# A nanobody against a Paenibacillus acyl carrier protein

The nanobody covered a mostly helical face of the acyl carrier protein from Paenibacillus. Exposed nonpolar side chains lay among charged ones there, bordered by an acidic loop and a short strand.

Target sequence: MDPSQQIRELIIEVTKLEQDTPFSPDLPLSELGLHSMRVVELIVKLETAFDIEISDDVTVEDFQTLQHIISLVEGILNE

Starting nanobody: QVQLQESGGGLVQAGGSLRLSCAASGSIVENNPMGWYRQAPGKQRELVAAILSRRGTVYANSVKGRFTISRDNAANTVYLQMNSLKPEDTAVYYCNVLREVRPGIYDSYWGQGTQVTVSS

A model of the two together, with the target as the first chain:
């Protein structure tokens, strides 16, 4: 139910980390192995999980940390 | 078989424009996320622009406002319109498609790349 927990789980899935791997919401996700080549996969999974459309107003840099992604998704959901 | 072929690269002066094309086999373009990536010598391949499965687009901050990604489903082709080119845009540009091969499972497919060189 909590968007932040759901987003965390998707990041772990795309980066192929162990379930329950801890990381700071401020950690650059590239340090977890989320290279730009995986970002599109993450975005597609976010759109499906939350039934949202990520618009032209966002950049790749908006996916740099868990906190950025939480803010982006919650912003879209509150529209 | 997924086949992607890039074209439209070349040498252009700073401030100029180029339009890259990525022709795909089959009906891949309509239903799959597709994107353009670039790699400069000694650097990692980076996402430039992508068209998402729900028709949204995402750009790298460094190209937003200058580059436009688009698709033509009838031609099964994705384009990258590159305006206001800068020397730092010099790279090999690659087309990519992300195909869902099973629910939630994606494979990436790449073209061979096209060189873009922006001179000052």
């Amino acid at each position: 139910m909590d968007p932040s927990q759901q987003i965390r789980e998707l990041i772990i899935e795309v980066t192929k980390l162990e379930q329950d791997t801890p990381f700071s919401p401020d950690l650059p996700l590239s340090e977890l192995g989320l290279h730009s080549m995986r970002v599109v996969e993450l975005i597609v999974k976010l759109e499906t999980a939350f039934d949202i459309e990520i618009s032209d107003d966002v950049t790749v840099e908006d996916f740099q940390t868990l906190q950025h992604i939480i803010s982006l998704v919650e912003g879209i959901l509150n529209e | 078989q997924v086949q992607l072929q890039e074209s439209g690269g070349g040498l252009v002066q700073a401030g100029g424009s180029l339009r890259l094309s990525c022709a795909a086999s089959g009906s891949i373009v309509e239903n799959n996320p597709m994107g353009w990536y670039r790699q400069a010598p000694g650097k990692q391949r980076e996402l430039v622009a992508a068209i998402l499965s729900r028709r949204g687009t995402v750009y790298a901050n460094s190209v937003k406002g200058r580059f436009t990604i688009s698709r033509d489903n009838a031609a099964n082709t994705v384009y990258l319109q590159m305006n206001s080119l800068k020397p730092e845009d010099t790279a090999v540009y690659y087309c990519n498609v992300l195909r869902e091969v099973r629910p939630g499972i994606y494979d990436s497919y790449w073209g061979q790349g096209t060189q873009v060189t922006v001179s000052s």

Nothing here was made or assayed; all structures and binding effects were computed. Residues are numbered sequentially along each chain, with no antibody scheme. Every edit was to the nanobody, and each variant was built on and compared with the current lead, initially the starting design.

## 1. Val58→Lys, Tyr59→Ile, Leu98→Phe

In CDR2, Val58 lay against target Ile43, Thr59 and Val60, while Tyr59 formed a backbone hydrogen bond with target Val60. Leu98, in CDR3, rested on target Val40 and Glu41. Together the edits were predicted to impair binding severely and were dropped. No reliable pose emerged. Placing a charged lysine in nonpolar surroundings may have been costly, though no edit was isolated.

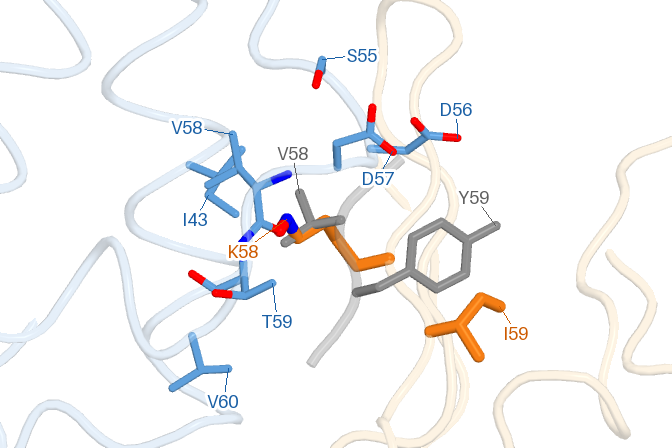
Val58→Lys and Tyr59→Ile near target Ile43, Thr59 and Val60, with old side chains gray, new ones orange and target residues blue. Dashes in these pictures mark polar contacts in a single prediction; only those that persist from model to model count as bonds in the text.

## 2. Leu52→His, Arg55→Tyr

Both positions were in CDR2, where Leu52 contacted target Ile43 and Arg55 grazed target Glu53. The variant ranked far worse, leaving the lead unchanged. Its placement on the target was uncertain. Polar histidine may have been a poor partner for isoleucine, but the tyrosine could also have contributed.

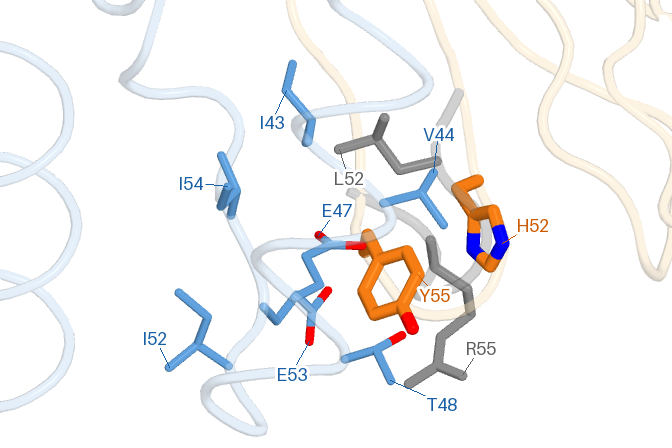
Leu52→His and Arg55→Tyr, overlaid on the earlier pose, near target Ile43, Glu47 and Glu53.

## 3. Val101→Thr, Tyr106→Phe

Within CDR3, Val101 had no lasting target contact, whereas Tyr106 lay across target Glu41, Val44 and Lys45. Predicted binding hardly moved, and neither edit was kept. Thr101 remained off the interface and Phe106 reached the same three residues, suggesting that the ring did the packing.

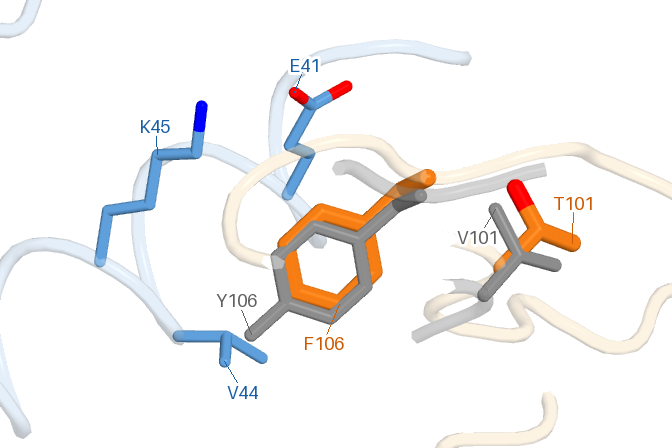
Tyr106→Phe and Val101→Thr, with target Glu41, Val44 and Lys45.

## 4. Met34→Val, Ser53→Gly, Thr57→Ser

Met34 in CDR1 made no steady contact. In CDR2, Ser53 brushed target Glu47, and Thr57 formed two hydrogen bonds with target Asp56, one involving backbone. The predicted effect was neutral, so the lead stood. Val34 and Gly53 did not engage the target, and Ser57 retained only the backbone bond. The other bond apparently added little at this polar edge.

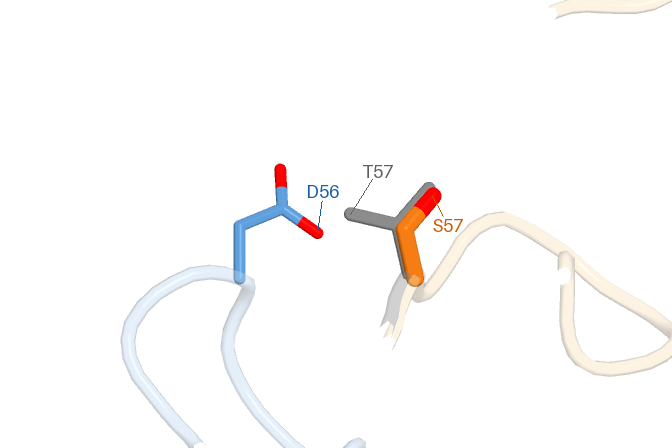
Thr57→Ser beside target Asp56.

## 5. Tyr106→Phe

This single edit removed the hydroxyl from the ring covering target Glu41, Val44 and Lys45. The variant ranked level with the current lead and was not adopted. Phenylalanine again preserved all three contacts, so the hydroxyl appeared dispensable.

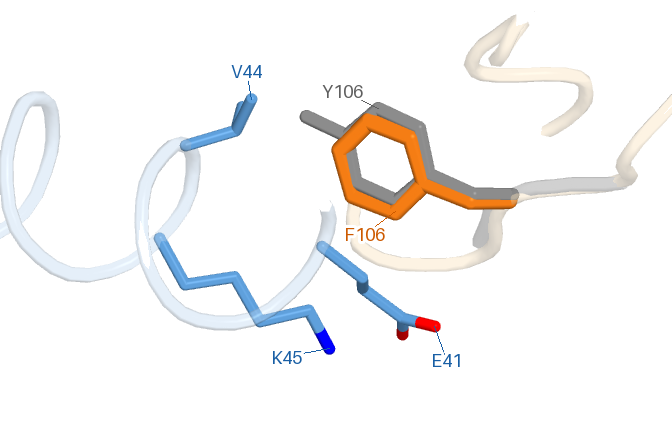
Tyr106→Phe against target Glu41, Val44 and Lys45.

## 6. Thr57→Tyr, Gly104→Gln

Thr57 was hydrogen-bonded to target Asp56, and Gly104 in CDR3 made a backbone hydrogen bond to target Lys45. The pair was expected to leave affinity about the same and was set aside. Tyr57 traded its hydrogen bonds for packing against target Asp56. Gln104 kept the bond to target Lys45, which evidently did not require glycine.

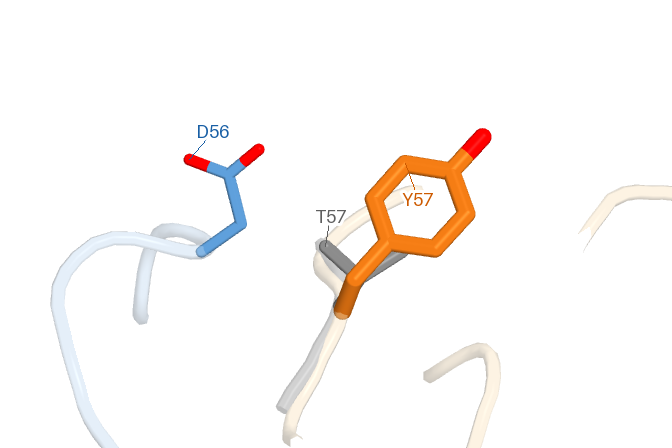
Thr57→Tyr beside target Asp56.

## 7. Arg54→Gly

Arg54 in CDR2 leaned on target Glu47 and formed a salt bridge with target Asp51. Removing its side chain was predicted to improve binding, and this variant became the current lead.

Gly54 only skimmed target Glu53, but the nanobody's Thr57 gained a hydrogen bond to target Asp57 and a backbone-to-backbone bond with target Val58. Releasing the arginine may have let CDR2 settle against the target's strand. An exposed salt bridge competes with water and can be worth less than the backbone pairing it hinders.

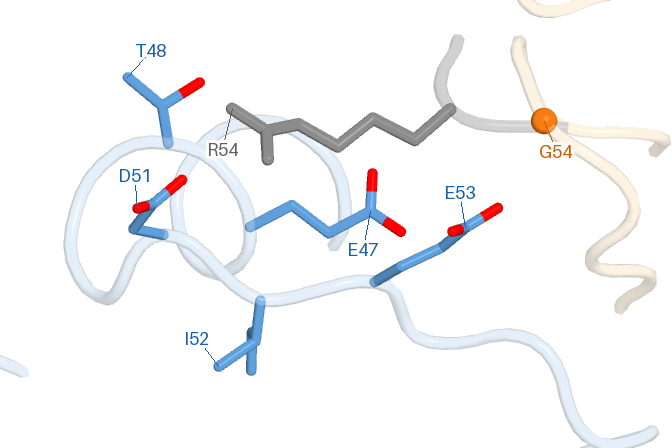
Arg54→Gly near target Glu47, Asp51 and Glu53.

## 8. Gly54→Glu, Leu98→Phe

Gly54 was in marginal contact with target Glu53, and Leu98 sat on target Val40 and Glu41. No clear change in affinity was predicted, and the lead was retained.

Glu54 brought like charge close to target Glu53. Phe98 additionally reached target Val44, while the nanobody's Gly104 and Tyr106 lost their contacts with target Lys45. Gains and losses may have cancelled. The tolerance of Phe98 here pointed toward the CDR2 edits as the trouble in variant 1.

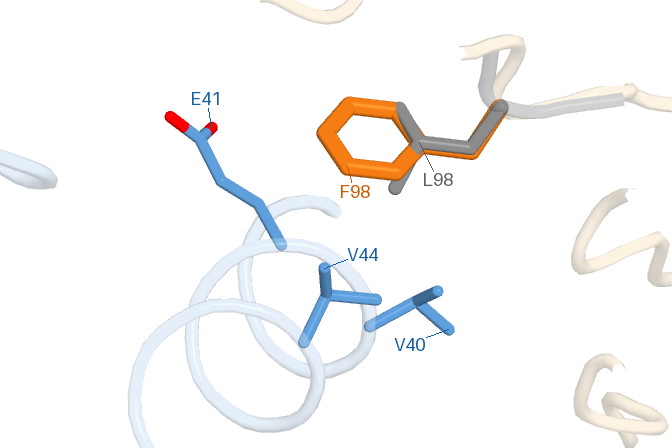
Leu98→Phe over target Val40, Glu41 and Val44.

## 9. Ala50→Leu, Leu98→His, Gly104→Tyr

Ala50 in CDR2 just reached target Val40, which Leu98 covered along with target Glu41. Gly104 held its backbone bond to target Lys45. This variant was expected to be a much weaker binder and was discarded. The modelled complex was too uncertain to show contacts. Crowding by Leu50 or the polarity of His98 could have disturbed the packing around target Val40, and Tyr104 could not be excluded.

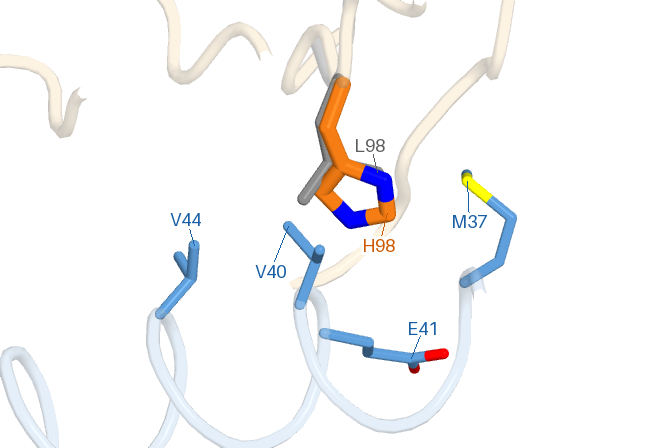
Leu98→His near target Met37, Val40, Glu41 and Val44.

## 10. Ile105→Val

Ile105 in CDR3 had no persistent contact with the target. Shortening it left the ranking essentially unchanged, and the edit was not kept. Val105 also stayed clear. Elsewhere, target Asp57 exchanged its hydrogen bond with the nanobody's Thr57 for a salt bridge with the nanobody's Lys64, apparently an even trade.

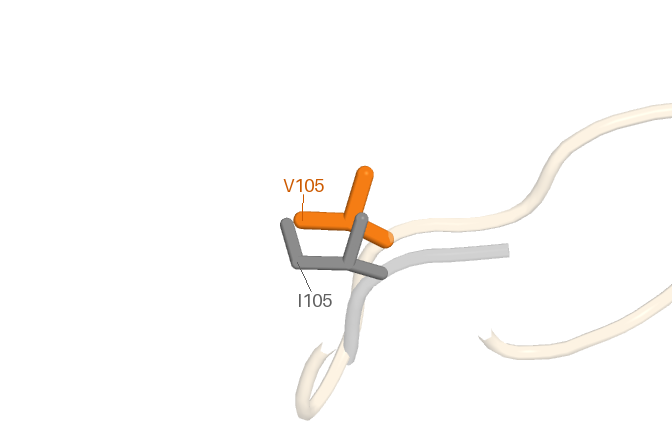
Ile105→Val, with no target residue near enough to draw.

## 11. Ile28→Leu, Ser53→Arg, Arg55→Gly

Neither Ile28 in CDR1 nor Ser53 in CDR2 steadily touched the target, and Arg55 only grazed target Glu53 and Ser55. The combination was expected to enhance affinity, and all three edits were carried forward.

None of the new residues made a stable contact. The nanobody's Leu52 gained packing on target Ile54, however, while its Val58 lost target Thr59. A second new glycine may have helped CDR2 adjust, but no single edit could be credited.

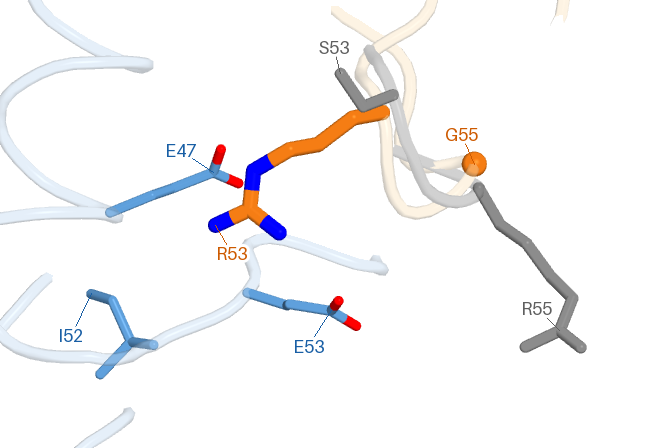
Arg55→Gly and Ser53→Arg near target Glu47, Ile52 and Glu53.

## 12. Asp107→Glu, Ser108→Asn

These CDR3 neighbors had no regular contact with the target. The predicted effect was positive, and the variant took over as the current lead. Both new side chains remained off the interface. The nanobody's Pro33 gained packing on target Val40, and its Asn61 lost a hydrogen bond to target Thr59. The contacts did not readily explain the gain, which may have been indirect.

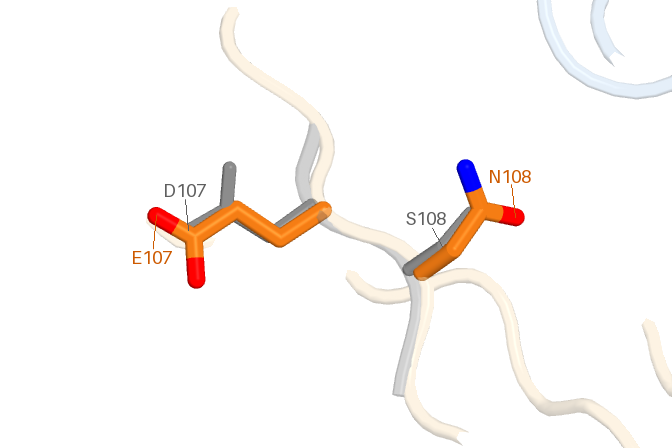
Asp107→Glu and Ser108→Asn, with no target residue close enough to show.

## 13. Leu52→Tyr, Thr57→Lys, Tyr106→His

Leu52 lay on target Ile43 and Ile54. Thr57 bonded to target Asp57 and the backbone of target Val58, and Tyr106 covered target Glu41, Val44 and Lys45. The variant ranked about equally and did not replace the lead.

Tyr52 kept both isoleucine contacts, reached target Glu47 and hydrogen-bonded to the backbone of target Ile54. Lys57 preserved the backbone pairing but now packed on target Asp57, and His106 kept the ring's three partners. Although the nanobody's Pro33, Val58 and Tyr59 also gained packing, the added contacts brought no net predicted benefit.

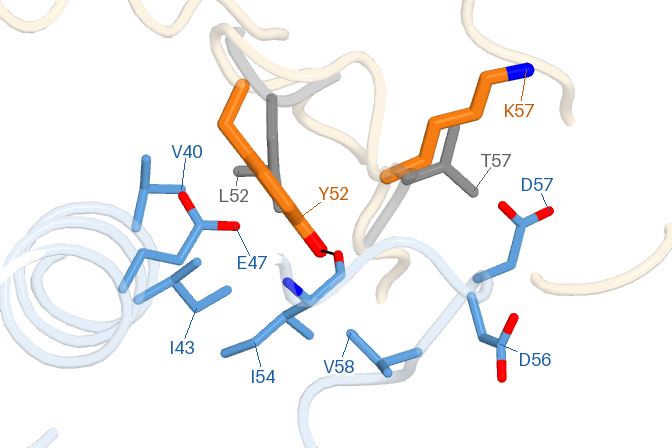
Leu52→Tyr and Thr57→Lys near target Ile43, Glu47, Ile54, Asp57 and Val58.

## 14. Pro33→Leu, Gly104→Ala

Pro33 in CDR1 rested on target Val40, and Gly104 made its backbone bond to target Lys45. The edits were expected to reduce affinity sharply and were rejected. Leu33 contacted target Val44 instead, while Ala104 kept the bond. Since glutamine had been tolerated at 104 in variant 6, the likelier cause was losing proline, whose rigid ring may have shaped CDR1.

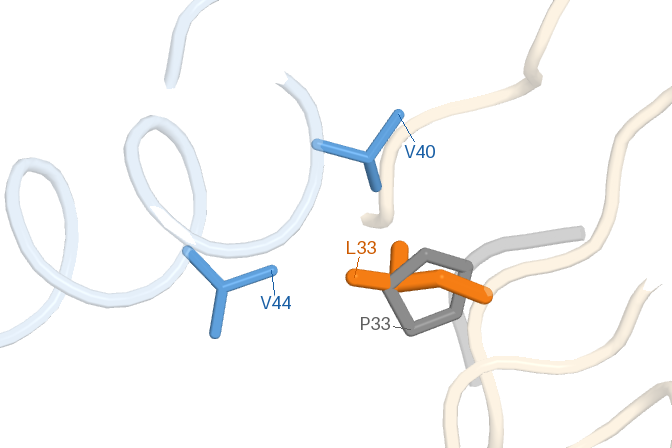
Pro33→Leu beside target Val40 and Val44.

## 15. Leu52→Val, Gly56→Arg, Gly104→Tyr

Leu52 packed against target Ile43 and Ile54. Gly56 in CDR2 lightly touched target Ile54, Ser55 and Asp56, and Gly104 bonded to target Lys45. The predicted effect was strongly negative, so the lead stayed.

Arg56 formed salt bridges with target Glu47 and Glu53 and a hydrogen bond to the backbone of target Ile54. Tyr104 kept its bond and reached target Thr48. Yet the shorter Val52 scarcely reached target Ile43, and the nanobody's Thr57 and Tyr59 lost their backbone bonds with target Val58. The new charge pairs probably could not repay the lost packing and strand pairing.

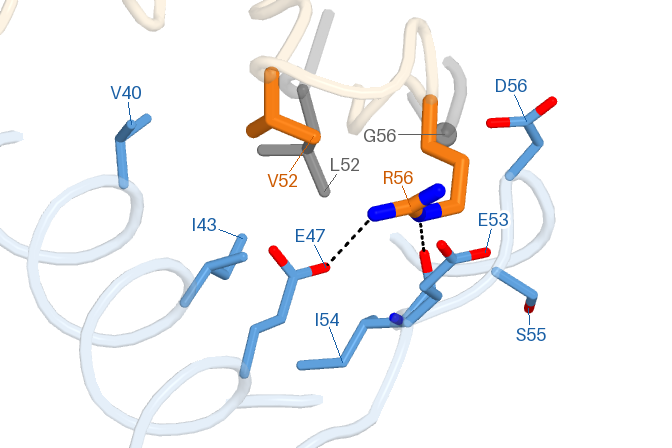
Gly56→Arg and Leu52→Val near target Ile43, Glu47, Glu53 and Ile54.

## 16. Gly54→Asn, Gly56→Glu, Gly104→Gln

Gly54 skimmed target Glu53, Gly56 bordered target Ile54, Ser55 and Asp56, and Gly104 held its bond to target Lys45. This variant ranked much worse and was not taken up.

Asn54 and Gln104 kept their predecessors' contacts, but Glu56 put negative charge beside target Glu53. The nanobody's Leu52 lost both isoleucines, its Pro33 lost target Val40, and its Thr57 bonded to target Asp56 again. Repulsion may have contributed. Because variant 15 fared badly with the opposite charge, though, position 56 may simply have lacked room for a large side chain. Neither variant isolated that edit.

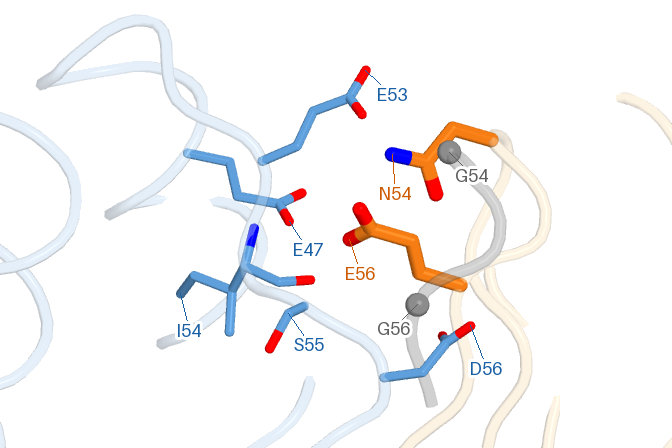
Gly56→Glu and Gly54→Asn near target Glu53, Ile54, Ser55 and Asp56.

## The resulting design

Variant 12 was the best overall. It carried Ile28→Leu, Ser53→Arg, Arg54→Gly, Arg55→Gly, Asp107→Glu and Ser108→Asn, ranked far better than the start, and had a confidently modelled interface.

Final nanobody: QVQLQESGGGLVQAGGSLRLSCAASGSLVENNPMGWYRQAPGKQRELVAAILRGGGTVYANSVKGRFTISRDNAANTVYLQMNSLKPEDTAVYYCNVLREVRPGIYENYWGQGTQVTVSS

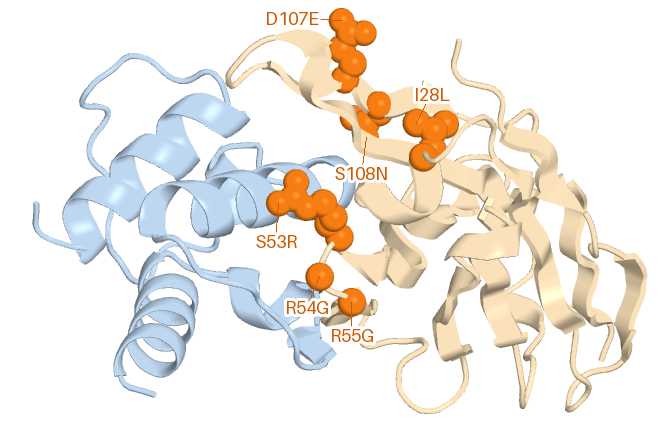
The final complex, with the target pale blue, the nanobody pale orange and side chains differing from the start as orange spheres.

## What the predictions favor

The predictions favored nonpolar cover for the target's helical face. Framework Tyr37, Arg45 and Trp110 lay against target Met37, and the nanobody's Pro33, Leu47 and Leu98 met target Val40. Its Leu52 and Val58 covered target Ile43. Position 52 seemed to need a sizeable, largely nonpolar side chain, leucine or tyrosine. Position 98 accepted leucine or phenylalanine, and all three rings tried at 106 covered target Glu41, Val44 and Lys45.

Backbone hydrogen bonds secured the edges. The nanobody's Thr57 and Tyr59 paired with the target's strand at Val58 and Val60, while its Leu47 bonded to target Ser36 and its Gly104 to target Lys45. Side chains could vary at nanobody positions 57 and 104, but the best design had glycines at 54 through 56, beside the acidic loop.

The changes to avoid, all inferred from combined edits, were replacing the nanobody's Pro33, enlarging Gly56, shortening Leu52, and putting polar or charged residues at 52, 58 or 98. Although the target was acidic, the predictions favored close packing and strand pairing over salt bridges from CDR2.